User: The target is 2-amino-4-hydroxy-6-hydroxymethyldihydropteridine pyrophosphokinase from Marinilabiliaceae: MLNRIIISIGSNIDAHTHIDAAINLLAKHMQVEKMAPRLVTAPIGGIPQPDFVNTAVSGTTYESFNELNKNLKQIENQMGRDRSRPKFGPREIDLDILEWNDKIVDDDFTERDFLQKIYIHLKNK

The starting design is a 66-residue minibinder: MTYKEFAKLQEEYGEDLISIRMSLNKVAKAIVKEFGLSEEQQKKLFEIQVKVFDEIAEEIYEEHFG

Modelled complex:
């Protein structure tokens, strides 16, 4: 069954390189149709660390919701398990399902202005 | 290719690889529309896109790092 999705993508370690890598890995699990602009945001909390770059991709998948979440977690682990890279504090990549078949499924959507901006861009032209 | 090889390729060619991916997607979309592919055929076409991309990525890697 074909499902319509939006995947949110965030990084604050070599962010543009990791975001490019994540999009290429996601493309094995979804047909990527649109890419949102990349927005810079301050990190949340008290730990000093680099700003985040946030974006999203929209498209379609034949995977179920649970299969897709499992694969997103596997991608995150693969990108964070490279022993030649720092593993402290900041994140190489964060991947979440933002929208599933026209329904927002990310609990942070209403609290995060950048998610709303990304969503508007992907839903408009 | 290994993840380390992939990461090295992404460092040098990440934007180019995304552009190649998006070009393959445009071709696939045109094929779906022109021939009116069924959902099963569209799924098979997607699998072909993934395989073709992997082949292109391997060729780029071997040409520049192999």

How does it sit?

Reply: Its first helix runs along the target's A21, N24 and A27, reaching Q78 and M79 on one side and V32 and M35 on the other. Its second helix meets the target's K28, Q31 and Y62. All structures and binding changes here are computed, not measured. Each variant is compared with the reference, the best design so far.

User: Binder Y3 touches target Q78, M79 and D82, E11 grazes target T17, and K43 lies against target Y62. Is Y3->W/E11->H/K43->Y harmful or helpful to the complex?

Reply: Very harmful, by prediction. W3 trades target D82 for L25, H11 remains peripheral, and Y43 adds a backbone hydrogen bond to target Y62. These contacts do not explain the loss.

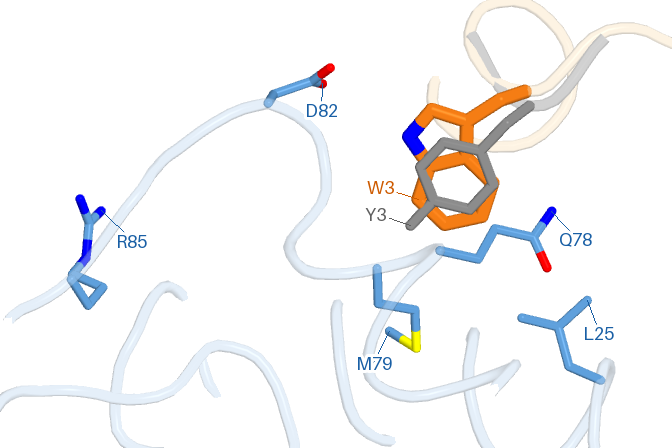
Close-up of Y3->W near target L25, Q78, M79 and D82, with the old side chain gray, the new one orange and target residues blue. Each close-up shows one of several predicted models, with close polar atoms joined by dashes; the description keeps to bonds found in a majority of the models.

User: Binder A7 has no lasting target contact. Should A7->M go into the affinity-maturation round?

Reply: Yes; it is predicted to boost binding and becomes the reference. M7 reaches target A21, probably covering surface that alanine is too short to bury.

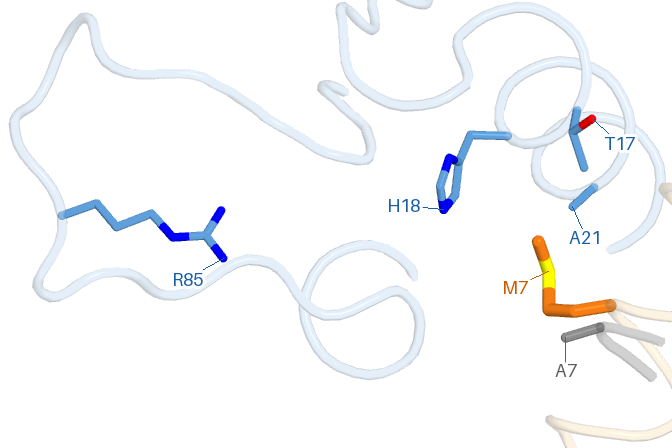
A7->M beside target T17, H18 and A21.

User: Binder F6 rests on target A21, N24 and L25. Does F6->I make this a better binder?

Reply: No, a far worse one in the model. I6 only skims target N24 and L25, and binder M7 loses target A21. A short, branched side chain apparently cannot replace the broad ring.

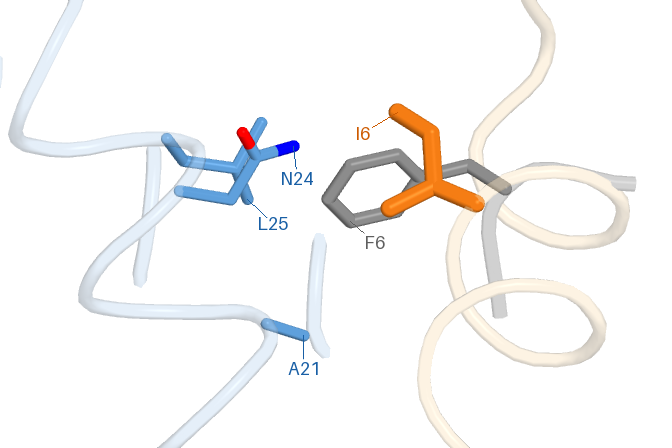
F6->I beside target A21, N24 and L25.

User: Binder Q10 touches target A21 and hydrogen-bonds to target N24, which binder F53 brushes. Is Q10->N/F53->W likely to gain or lose affinity?

Reply: It is predicted to gain, and both replacements enter the reference. N10 keeps the bond and adds others to the backbone of target T17 and A21, while W53 covers target N24 and K28. The backbone at binder G14 and I18 also bonds to target N24. A shorter amide and larger ring may allow closer seating, though their contributions cannot be separated.

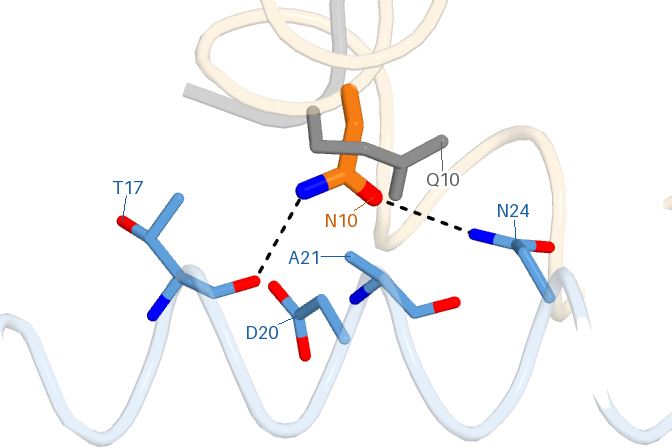
Q10->N beside target T17, D20, A21 and N24.

User: Binder M7 touches target A21, I18 contacts target D20, I23 and M35, and W53 covers target N24 and K28. Does M7->A/I18->L/W53->F help or harm the complex?

Reply: The prediction is harm. A7 loses contact, L18 misses target M35, and F53 hardly reaches target N24, which also loses several hydrogen bonds. Reduced packing is a plausible cause, but no single replacement can be blamed.

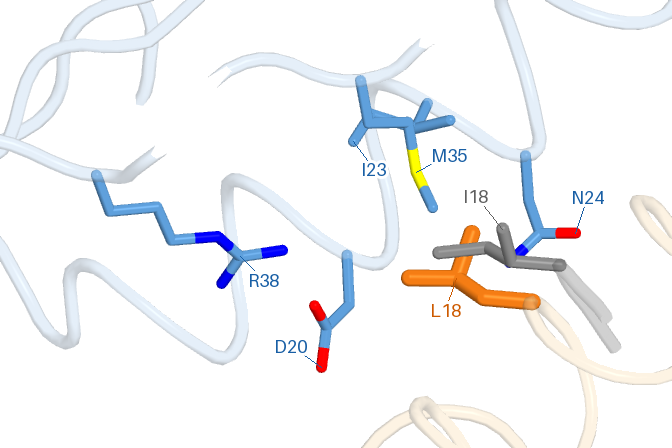
I18->L beside target D20, I23, N24 and M35.

User: Binder Y3 touches target Q78 and M79, R21 hydrogen-bonds to target A27 and Q31, and N25 to target Q31 and V32. Does Y3->H/R21->Q/N25->T belong in affinity maturation?

Reply: Yes; predicted binding improves, making this the reference. H3 keeps both contacts. Q21 bonds to target N24 and the I23 backbone, while T25 retains the bond to the target's V32 backbone and adds packing there. Binder M7 also spreads onto target T17, H18 and M79. Compact polar side chains may fit more snugly, but the credit belongs to the set.

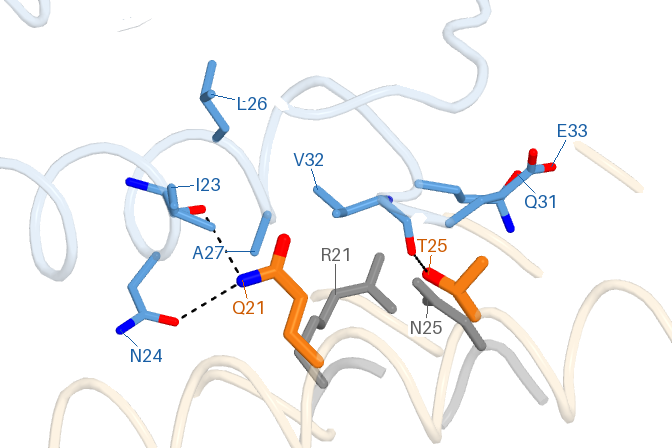
R21->Q/N25->T beside target I23, N24, A27, Q31 and V32.

User: Binder F6 covers target A21, N24 and L25, while L17 grazes target N24. Is F6->R/L17->V a better binder?

Reply: No, it is predicted to be worse. V17 stays marginal. R6 reaches the same residues as the ring but brings positive charge near target K28. Repulsion and the missing aromatic face may both matter, though V17 could contribute.

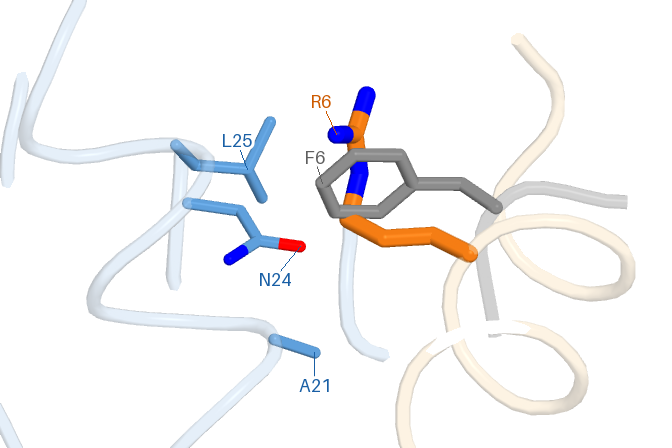
F6->R beside target A21, N24 and L25.

User: Binder Q21 bonds to target I23 and N24, M22 touches target V32 and K34, and F46 spans target K28 through Q31 plus Y62. Assess whether Q21->L/M22->V/F46->L gains or loses affinity.

Reply: A loss is expected. L21 keeps its packing but cannot form glutamine's hydrogen bonds, V22 scarcely reaches the target, and L46 retains only target Q31 and Y62. Any of these could be responsible.

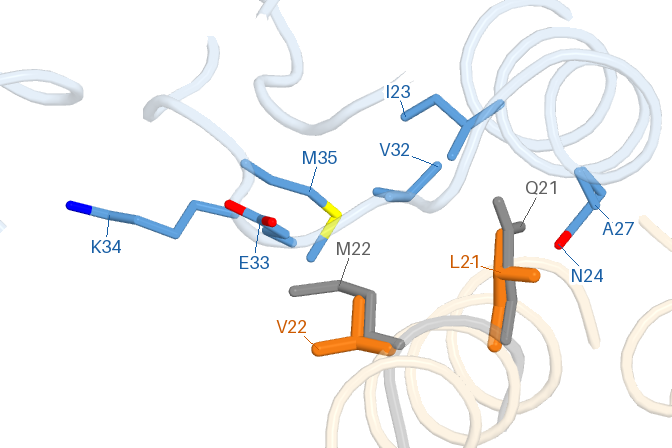
Q21->L/M22->V beside target I23, N24, V32 and K34.

User: Binder E15 sits near the like-charged target D20, while K29 forms a salt bridge with target E33 and bonds to T60. Is E15->R/K29->E harmful or helpful?

Reply: Neither; it is modelled as roughly neutral, so the reference stays. R15 removes one repulsion, though it hardly touches target D20, and E29 creates another with target E33. The effects may cancel, or both may be small.

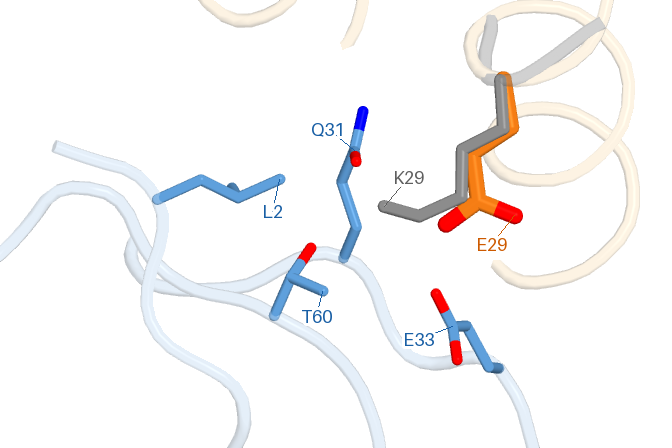
K29->E beside target Q31, E33 and T60.

User: Should F46->L alone, at the ring spanning target K28 through Q31 and Y62, go into affinity maturation?

Reply: Optional; predicted binding holds, and the reference keeps F46. Leucine's contacts with target Q31 and Y62 appear sufficient. This points to Q21->L, M22->V or both as the source of the earlier loss.

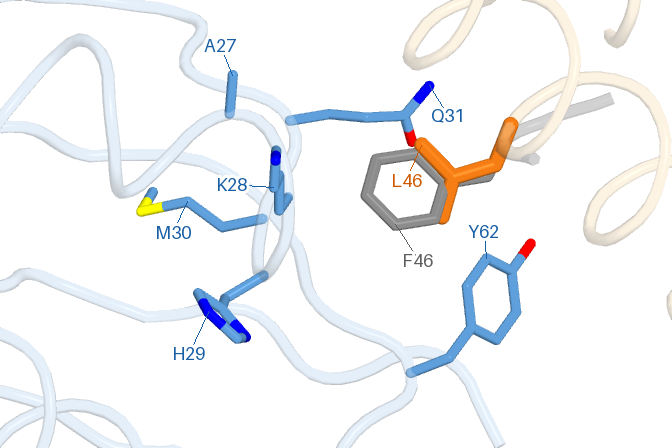
F46->L beside target K28, H29, M30, Q31 and Y62.

User: Binder M7 touches target T17, H18, A21 and M79, N10 contacts target A21 and N24, and E15 is near target D20. Does M7->F/N10->R/E15->S improve the binder?

Reply: No, the model makes it much worse. F7 loses target T17 and H18, R10 keeps N24 but loses A21, and S15 makes little contact. Binder F6 also leaves target A21 and N24, suggesting that the bulkier newcomers disturb this cluster.

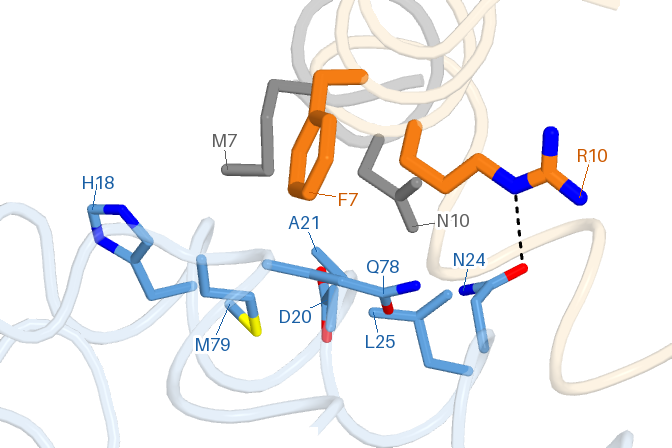
M7->F/N10->R beside target H18, A21, N24 and M79.

User: Binder E15 faces target D20, K29 pairs with target E33, and W53 lies on target N24 and A27. Would E15->K/K29->L/W53->H gain or lose affinity?

Reply: Likely neither; predicted affinity holds, and the reference is unchanged. K15 forms a salt bridge with target D20 but approaches the positive R38. L29 keeps only packing against target E33, and H53 hydrogen-bonds to target N24. Gains and losses may offset each other.

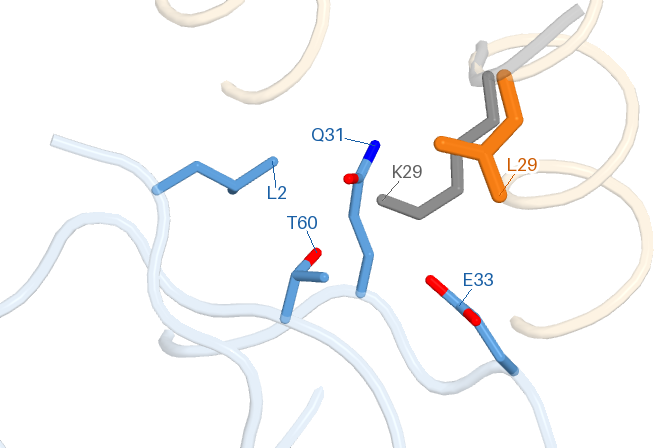
K29->L beside target Q31, E33 and T60.

User: Binder S19 has no persistent target contact. Is S19->L helpful or harmful?

Reply: Predicted to be neutral, and it is not carried forward. Leucine finds no contact either, so its extra nonpolar surface presumably adds nothing to the interface.

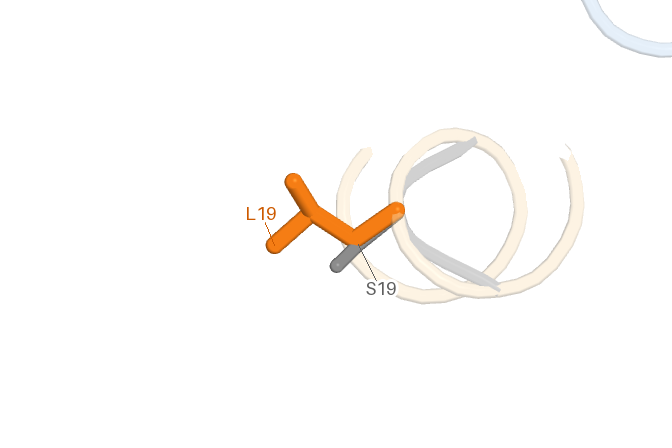
S19->L, with no target residue near enough to draw.

User: Binder F6 covers target A21, N24 and L25, M22 meets target V32 and K34, and F46 spans target K28 through Q31 and Y62. Should F6->L/M22->L/F46->G enter affinity maturation?

Reply: No; it is predicted to undermine binding. L6 shifts to target L25 and Q78, L22 retains only target V32, and G46, having no side chain, just grazes target Q31. Thinner packing at three sites probably outweighs the new hydrogen bonds near the binder's N-terminus.

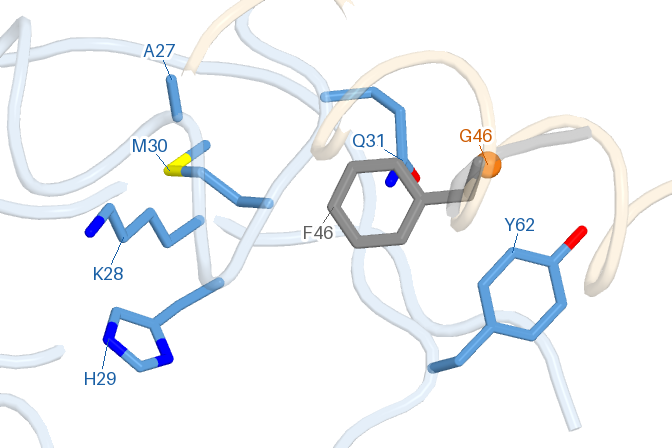
F46->G beside target K28, H29, M30, Q31 and Y62.

User: Does F6->W, at that same patch of target A21, N24 and L25, make a better binder?

Reply: No, it is no different by prediction, so F6 stays. W6 preserves all three contacts and bonds to the target's A21 backbone. Alongside the isoleucine, arginine and leucine variants, this suggests that an aromatic ring is what matters here.

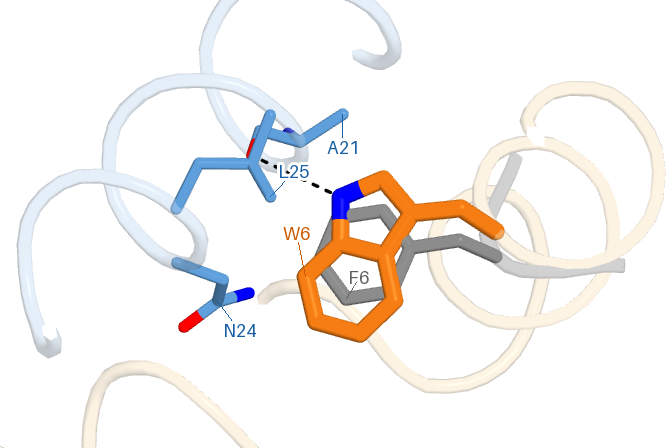
F6->W beside target A21, N24 and L25.

User: Binder I18 touches target D20, I23 and M35, and its backbone bonds to target N24. Assess the affinity of I18->P.

Reply: It is predicted to fall sharply. P18 still contacts target I23, N24 and M35, but the backbone bonds from binder positions 14 and 18 to target N24 disappear. Proline lacks an amide hydrogen and probably distorts the helix.

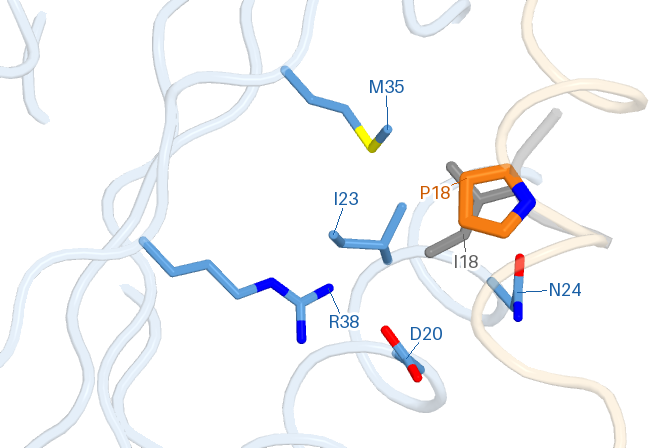
I18->P beside target D20, I23, N24 and M35.

User: Binder E11 touches target T17 near the like-charged D14. Does E11->D harm or help the complex?

Reply: Neither, in the prediction, and E11 remains. D11 hydrogen-bonds to target T17 but is still near target D14, so the swap probably changes little.

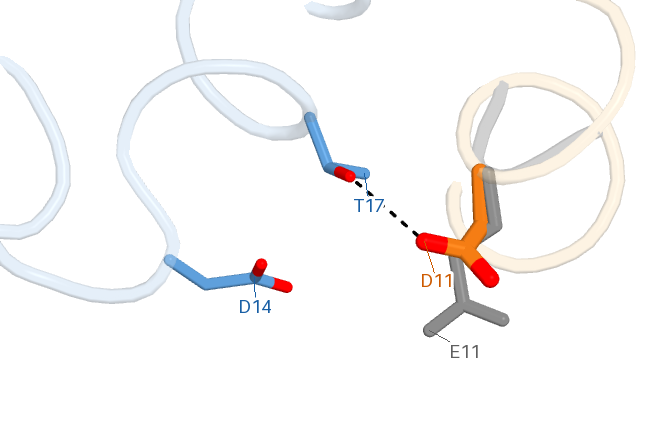
E11->D beside target D14 and T17.

User: Which design is best overall, and what does this target want?

Reply: The best carries Y3->H/A7->M/Q10->N/R21->Q/N25->T/F53->W. It is predicted to bind far better than the start, with a confidently modelled interface: MTHKEFMKLNEEYGEDLISIQMSLTKVAKAIVKEFGLSEEQQKKLFEIQVKVWDEIAEEIYEEHFG

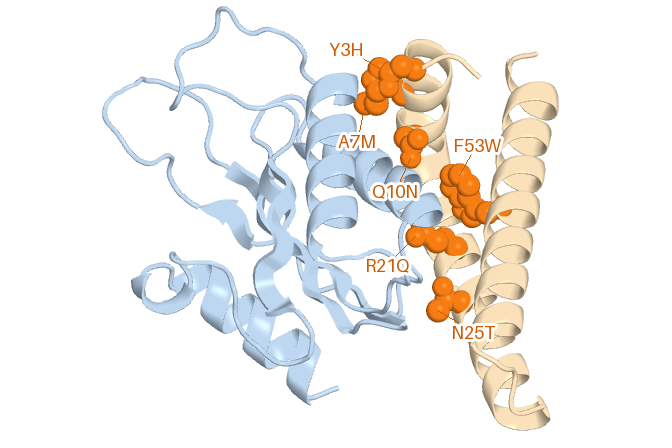
The final complex, with the target pale blue, the binder pale orange and side chains that differ from the start as orange spheres.

The predictions favor close packing around target A21 and L25, with an aromatic ring at binder position 6 and methionine at 7. They also favor hydrogen bonds to target N24 from the binder's N10 and Q21 amides and its backbone at 14 and 18, with isoleucine at 18 reaching target I23 and M35. Binder H3, T25 and W53 arrive in improving combinations, and M22 is worth keeping against target V32 and K34, though none is tested alone.

Binder positions 19 and 46 accept leucine, 11 accepts aspartate, and charge changes at 15 and 29 bring no net predicted gain in the combinations tried. The predictions argue against nonaromatic residues at 6, proline at 18, enlarging 7 and 10 together, and stripping packing from several sites at once.